Designing a Helical Minibinder against a DUF934 Domain-Containing Protein

Target, DUF934 domain-containing protein: MLNTALQVLKKDGTIIDNTYQLIAEDGVLPQGDVVLTTAQLDQLAEVSGRKALFVTVNDSPEDHQFPLEQLDTIFIEFAGFNDGRGYSFAALLRRQGFQGELRAVGDIFKDVLNYLKRSGFDTFVIKEGKDIHEAAAGLNDFVNPYQASTAVPQAHYQTGA

Starting binder, 89 residues: SSELFEKIIKIIIRIISRLFGFLNFFVNFLEKQEKRLKRQGKTDPRDFLQLLLSPENKEILEIQIEIYGDMLRDDLKELFEVIEKAANQ

Predicted structure:
């Protein structure tokens, strides 16, 4: 169930706009950031912006050789809150060398965000009907200040890249 | 109170739902490995056991066990806290 949600929650608790688009019904590849299905991967080189792949339970990383070096983001669909296959998909993609953004989509809401974050997900698309701001507030409670100040204080490396 | 009792029931239902989720994952995981061997023409049960012990499958199982284990631990901790509150009223 891939959709173009308007907002995305990051693991640090901030909310950003979604920039990823789907290929239209008429088959025309839009300009900008595009998320492709596995059936659409032959169009990857023609994407003008950021390139994403949408992975479902039918697209297990162990059965595919995805063009990981060409992808900025991989969307992993969670088909139901009790369907945990996506947790290991994240680990398999990292093992295969993927260094980009992992985005959880589908049946995602505040109760599972901590587990998703620990599994290596960077961003989350909250399930329709759930409050993204409530989810963001709950996710910030998991940012423990003394965890941030221990062996690798994130404030020192800062986002200032 | 009835509010605390309702919360206890909701947590128990959540625990049961997560246990079924893990069972569904495990069944699907085993079926997938069987299909992989069938596509290779391998029918010896020892090949199946060796596939389960592969580093890839060990990592998959370890991640799933850790995640569901943490979920259960967190749910049980919450359950006992609510039970304690209810018992102390």

The structures described here, and the verdicts on which design binds better, are computed predictions, not laboratory measurements.

The first variant carries R14K, E56D and D70E, and its complex with the target is predicted to bind more tightly than that of the parent, here the starting design. In the parent, the binder's E56, on helix 3, packs on the target's L92 but sits close to the target's E62, a like charge. D56 keeps the packing on L92 and forms a salt bridge with the target's R95. The shorter acid probably suits this spot because it answers R95 without crowding E62. E70 keeps the salt bridge that D70 made with R118, and K14 only grazes F81 and D111. The three edits arrive together, so none can claim the gain alone. All three are carried forward.

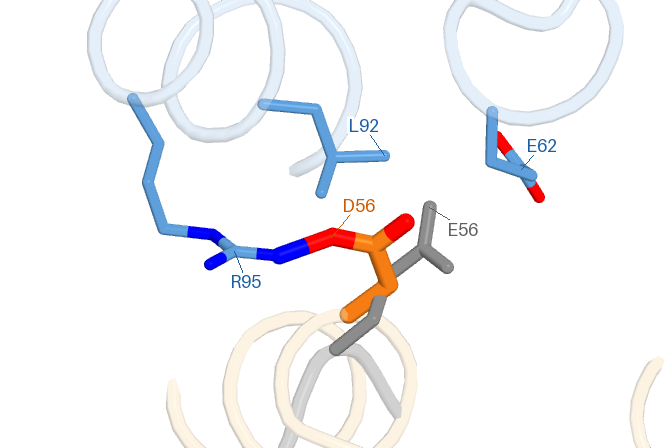
Close-up of the E56D edit, with the old side chain in gray, the new one in orange and the target's E62, L92 and R95 in blue. Each close-up shows one of several predicted models, with close polar atoms joined by dashes; some don't hold up in repeat predictions, and the text doesn't count them.

The next variant combines S17H, D56H and I67T. Once it is adopted, the binder is predicted to hold the target far more loosely. D56 had paired with the target's R95; H56 loses that salt bridge and instead hydrogen-bonds to E62, while still packing on L92. On helix 1, H17 keeps its backbone hydrogen bond to N82 but loses the second hydrogen bond S17 made there. T67 still packs on Y87, as I67 did. A likely contributor is the loss of a full negative charge facing R95, though the edits are not separated. The parent stays.

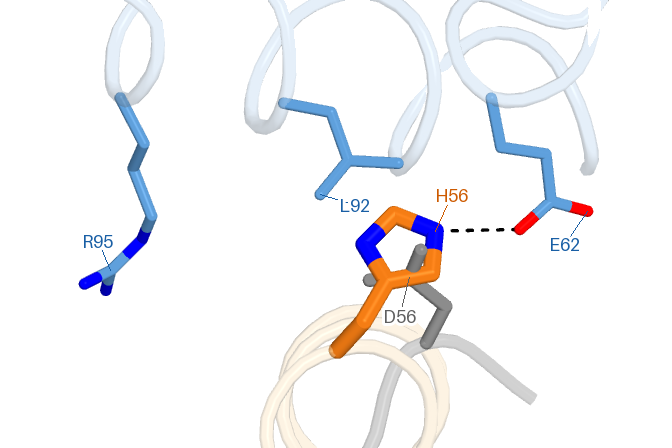
Close-up of the D56H edit with the target's E62, L92 and R95.

With F25W and K77L, the expected effect on binding, relative to the parent, is to reduce it, plainly but not drastically. F25 lies on helix 1 and packs on the target's R85, and W25 does the same. K77, near the end of helix 3, has no steady contact before or after the edit. The binder's E59 stops packing on A91, a small loss. The contacts do not really explain the decline; the larger ring may simply fit less well. The parent is kept.

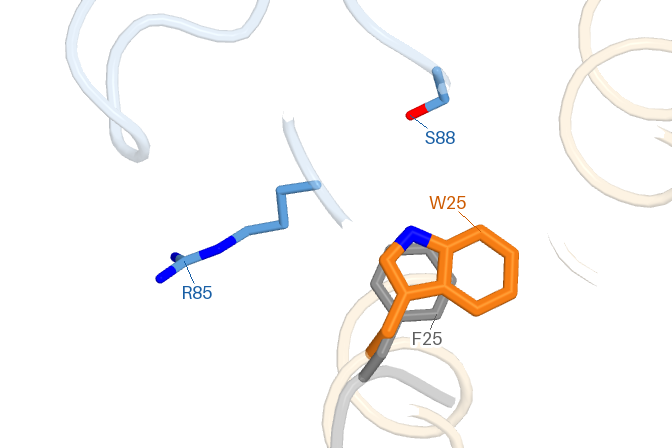
Close-up of the F25W edit with the target's R85 and S88.

The target bound by the F25K, D56N and I60V variant is predicted to associate far less readily than with the parent. In the parent, F25 packs on R85, D56 packs on L92 and pairs with R95, and I60 packs on S88 and L92. The variant yields no dependable pose, so its new contacts cannot be read. Two of the changes are unfavorable on charge alone: K25 brings a positive charge toward R85, and N56 gives up the negative charge that faced R95. The parent is unchanged.

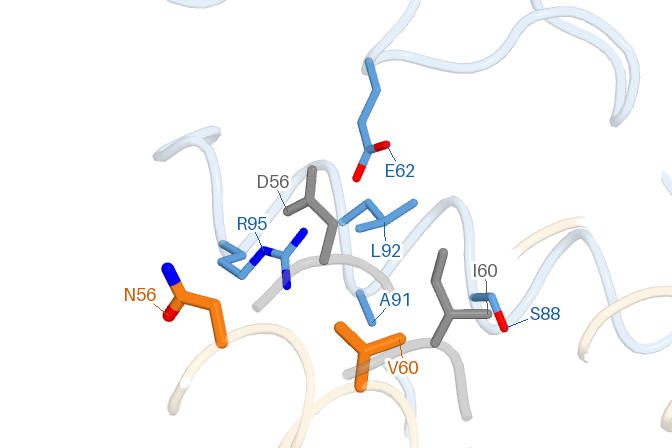
Close-up of the I60V and D56N edits with the target's E62, S88, A91, L92 and R95.

The K14L and M71D variant forms a complex that is predicted to bind far less tightly than the parent's. M71, on helix 3, packs on two aromatic residues of the target, Y87 and Y115. K14 makes only slight contact with F81 and D111. No trustworthy pose emerges for the variant. Placing a charged aspartate where a greasy side chain met two aromatic rings is the likelier source of trouble, although K14L changes at the same time. Neither edit is carried forward.

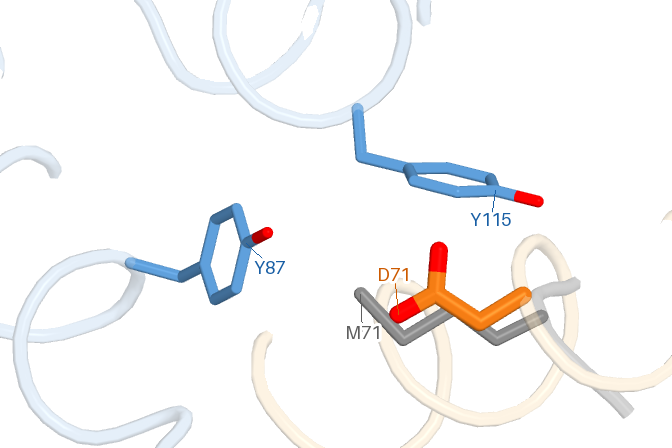
Close-up of the M71D edit, with the variant laid onto the earlier design's pose, beside the target's Y87 and Y115.

Next come F25M, Y68A and E70D, and adopting them is predicted to loosen the binder's hold on the target severely. The side chain of Y68 hydrogen-bonds to the target's backbone at N82 and G84, and alanine has no group that could do so. F25 packs on R85, and E70 both packs on R118 and forms a salt bridge with it. The predicted placement is too uncertain to show what replaces these contacts. Losing the tyrosine's hydrogen bonds is a reasonable part of the explanation, not a proven one. The parent stands.

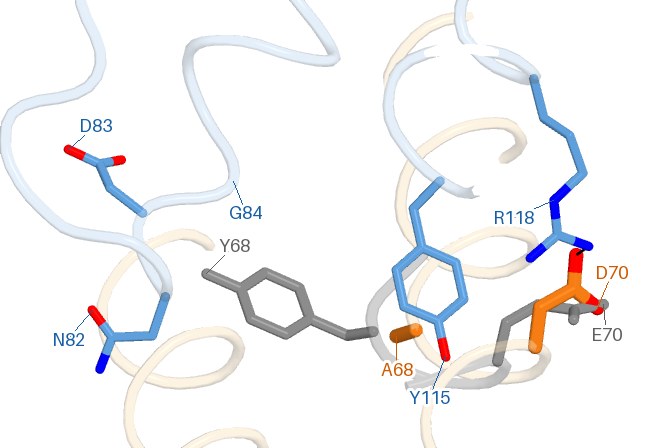
Close-up of the E70D and Y68A edits with the target's N82, D83, G84, Y115 and R118.

The same tyrosine changes again in the Y68N and D74W variant, whose expected effect on binding, relative to the parent, is to reduce it greatly. Asparagine is polar and can hydrogen-bond, but it is smaller than tyrosine and has no ring. D74, further along helix 3, hydrogen-bonds to the target's Y115, a bond tryptophan's bulky side chain may not replace. The binding arrangement is again unresolved. Asparagine's shorter reach may leave the backbone of N82 and G84 unanswered, but the two edits cannot be told apart. The parent remains.

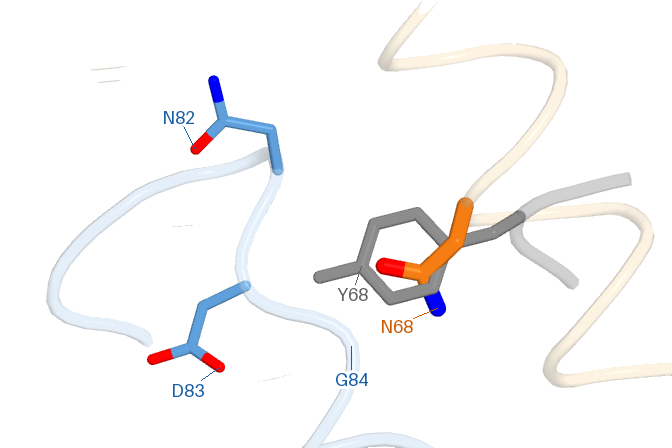
Close-up of the Y68N edit with the target's N82, D83 and G84.

With G21Q, K32I and E59G in place, the target is predicted to associate far less readily than with the parent. K32, on helix 1, forms salt bridges with the target's E62 and D63. E59, on helix 3, packs on A91 and pairs with R95, while G21 lightly touches N82. The model finds no reliable pose for the variant. Isoleucine cannot balance the two acids that K32 faced, which probably contributes to the loss; the shares of the other edits are unknown. The parent is retained.

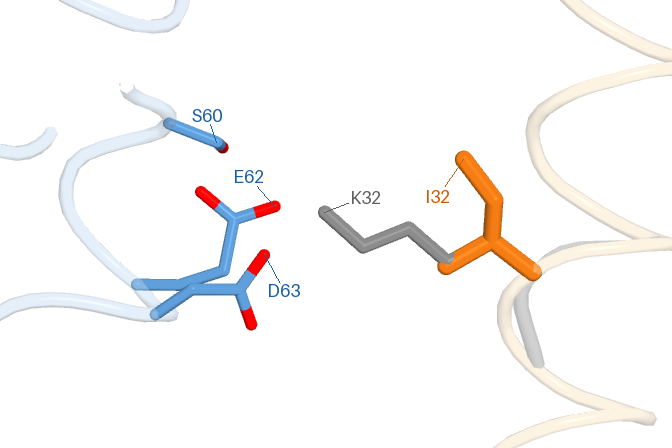
Close-up of the K32I edit, with the variant laid onto the earlier design's pose, beside the target's S60, E62 and D63.

The variant with R36E, E66K and E70P is predicted to form a far weaker complex than the parent. R36 pairs with the target's D63, E66 lies lightly against R118, and E70 packs on R118 and pairs with it. The edits turn the charge around at positions 36 and 66 and remove it at 70. Like charges would then face each other at D63 and R118, a plausible reason for the failure, although no settled pose is available to confirm it. Nothing is carried forward.

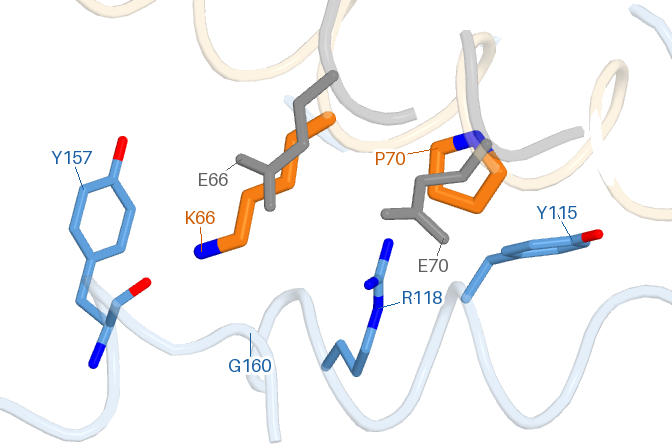
Close-up of the E70P and E66K edits, with the variant laid onto the earlier design's pose, beside the target's Y115, R118, Y157 and G160.

Once D56W and I63L are adopted, the binder is predicted to hold the target far more loosely. D56 packs on L92 and pairs with R95; I63 packs on Y87 and A91. Tryptophan is large and uncharged, so it cannot keep the salt bridge, which may account for part of the loss. Leucine is as greasy as isoleucine but shaped differently, and its effect is not isolated. The variant's pose is too uncertain to list new contacts. The parent holds.

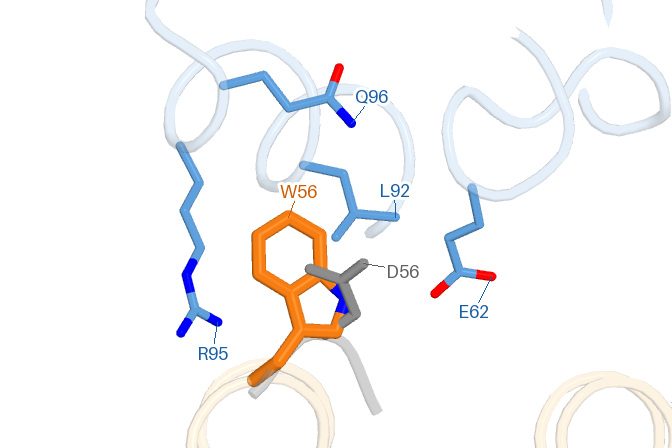
Close-up of the D56W edit with the target's E62, L92, R95 and Q96.

R18L, R36K and D75Y come next, and their expected effect on binding, relative to the parent, is to improve it. R18 packs on the target's F81; L18 packs on both F81 and N82. K36 keeps the salt bridge with D63. D75 had no steady contact, whereas Y75 hydrogen-bonds to D111 and packs on it. Some contacts are lost, including a hydrogen bond from S17 to N82. A greasy leucine probably suits the aromatic F81 better than a charged arginine, though credit is shared among the edits. This variant becomes the parent.

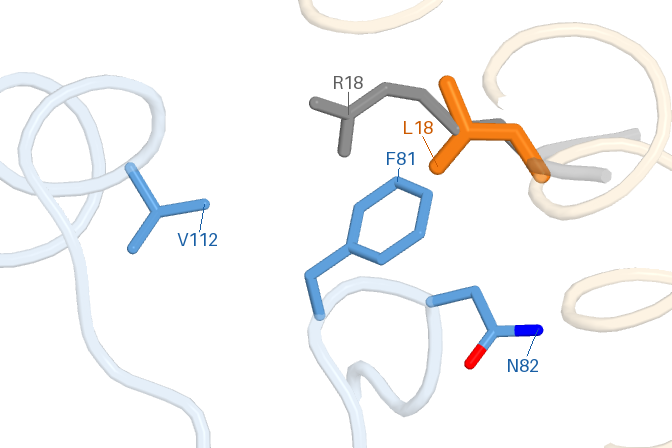
Close-up of the R18L edit with the target's F81, N82 and V112.

The target is predicted to associate far less readily with the I60V, I63Q and E70R variant than with the parent. V60 retains only a light touch on S88, where I60 had packed on S88 and L92 and made a backbone hydrogen bond to S88. Q63 merely brushes Y87, S88 and A91. R70 packs on Y115 but sits near R118, a like charge, where E70 had formed a salt bridge. Trading that attraction for repulsion likely hurts, alongside the weakened packing. The parent is kept.

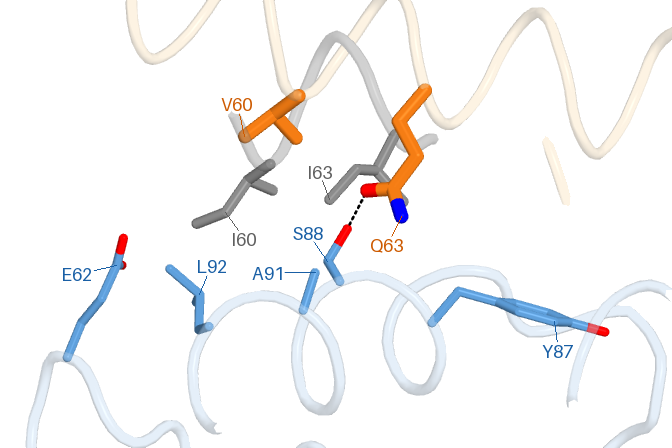
Close-up of the I63Q and I60V edits with the target's E62, Y87, S88, A91 and L92.

The E59L and I63V variant is predicted to form a tighter complex with the target than the parent does. E59 had packed on R95 and formed a salt bridge with it. L59 gives up that salt bridge but packs on A91, L92 and R95. V63 keeps I63's packing on Y87 and S88. The apolar leucine probably suits A91 and L92 better than a charged side chain, and D56 still pairs with R95. The two edits are not separated, and both enter the new parent.

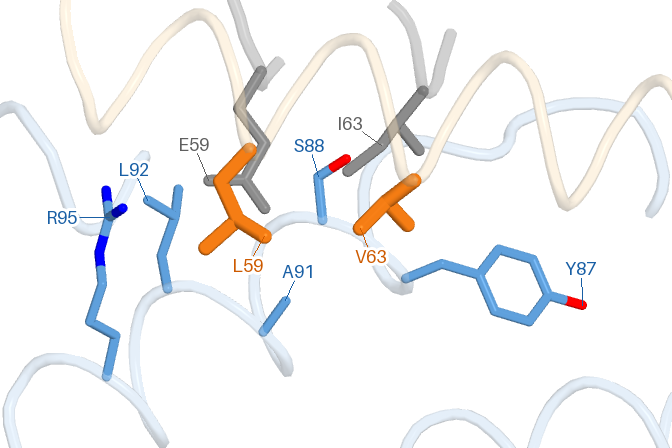
Close-up of the E59L and I63V edits with the target's Y87, S88, A91, L92 and R95.

With G21R and K77L, the binder is predicted to hold the target far more loosely. R21 actually gains contacts: it packs on F81 and N82 and hydrogen-bonds to the backbone of F81, where G21 barely reached N82. Yet K14 loses its packing on F81 and its salt bridge with D111, and S17 loses its backbone hydrogen bond to N82. The large side chain may displace its helix 1 neighbors. K77 touches nothing steadily in either form. The parent is unchanged.

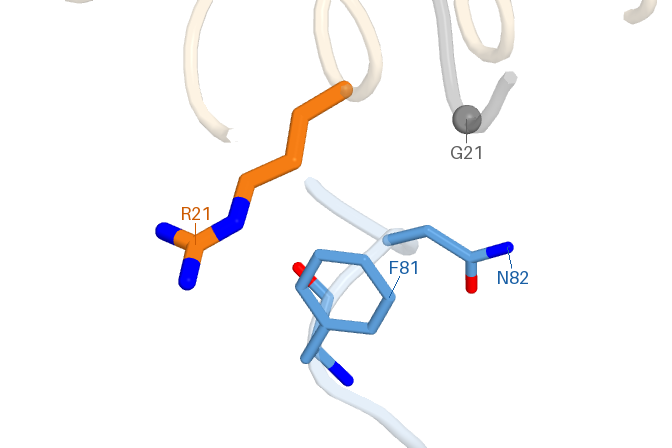
Close-up of the G21R edit with the target's F81 and N82.

K77L returns with E78R and E81S, and the expected effect on binding, relative to the parent, is essentially nothing. R78 forms a new salt bridge with the target's D111, but K14 loses its own salt bridge with the same residue. One positive partner seems to replace another. Positions 77 and 81 have no steady contact before or after. Because K77L is tolerated here, it is unlikely to explain the previous variant's collapse, which points more firmly at G21R. The parent stays.

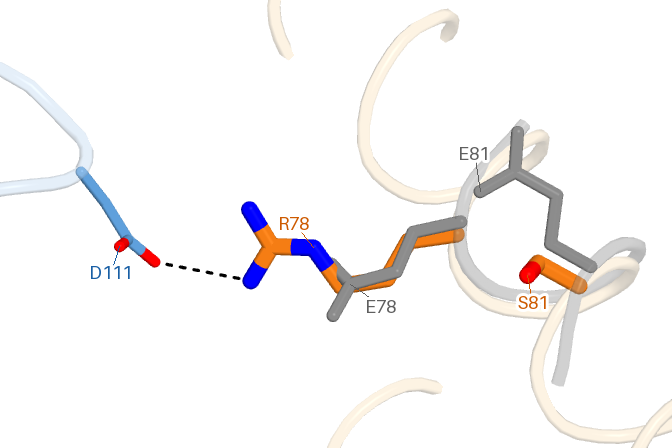
Close-up of the E78R and E81S edits with the target's D111.

The L18I, G21M and D56E variant is predicted to bind far less tightly than the parent. I18 loses the steady packing L18 had on F81 and N82, while M21 now packs on both. E56 still packs on L92 but no longer pairs with R95. S17 loses both its hydrogen bonds to N82, and K14 its packing on F81. New contacts at D74 and Y75 do not make up for this. The lost salt bridge at 56 is one likely cause among several. The parent is not replaced.

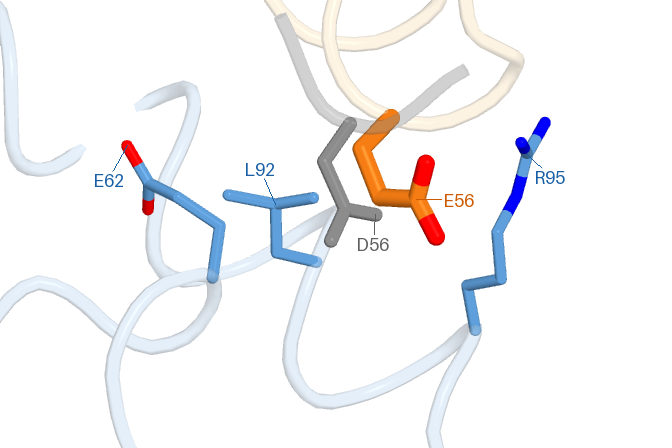
Close-up of the D56E edit with the target's E62, L92 and R95.

The overall best is therefore the parent that gained E59L and I63V, which also carries R14K, R18L, R36K, E56D, D70E and D75Y. It is predicted to bind far better than the starting design.

Final binder: SSELFEKIIKIIIKIISLLFGFLNFFVNFLEKQEKKLKRQGKTDPRDFLQLLLSPDNKLILEVQIEIYGEMLRDYLKELFEVIEKAANQ

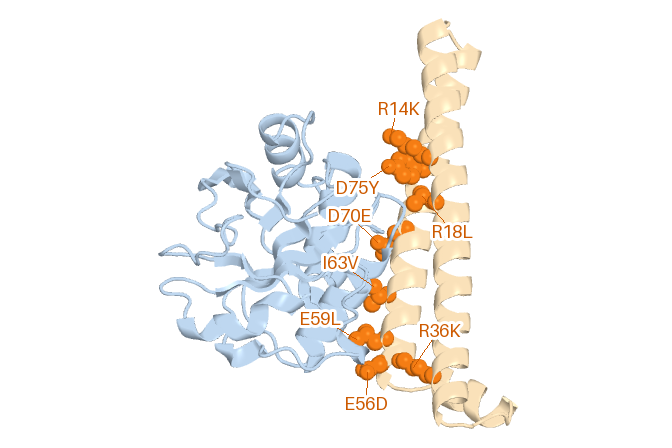
The whole final complex, with the target in pale blue, the binder in pale orange and the side chains that differ from the start shown as orange spheres.

For this target, the predictions favor a binder that matches charge at the rim and packs greasy side chains between. On helix 1, positions 32 and 36 need positive side chains facing E62 and D63; variants with isoleucine at 32 or glutamate at 36 fare far worse, though always with other edits. Position 18 favors leucine against F81 and N82. Position 21 is best left as glycine, since glutamine, arginine and methionine all appear in much weaker variants, with arginine the clearest case. F25 is best kept, although its role is less certain because the final design shows no listed contact there.

On helix 3, position 56 favors aspartate, which pairs with R95; histidine, asparagine, tryptophan and glutamate all appear in losing variants. Leucine at 59 suits A91 and L92. Isoleucine at 60 and valine at 63 pack beside S88, and a polar glutamine at 63 looks unwise. Y68 should stay, for its hydrogen bonds to the backbone of N82 and G84, and M71 should stay greasy near Y115. Position 70 favors glutamate facing R118; proline and arginine there accompany large losses, as does the shorter aspartate, although the starting design carried it. Y75 adds a useful contact with D111. Above all, avoid acids near E62 and D63, positive charges near R118, and bulk at position 21. Where edits came together, these remain leads rather than proofs.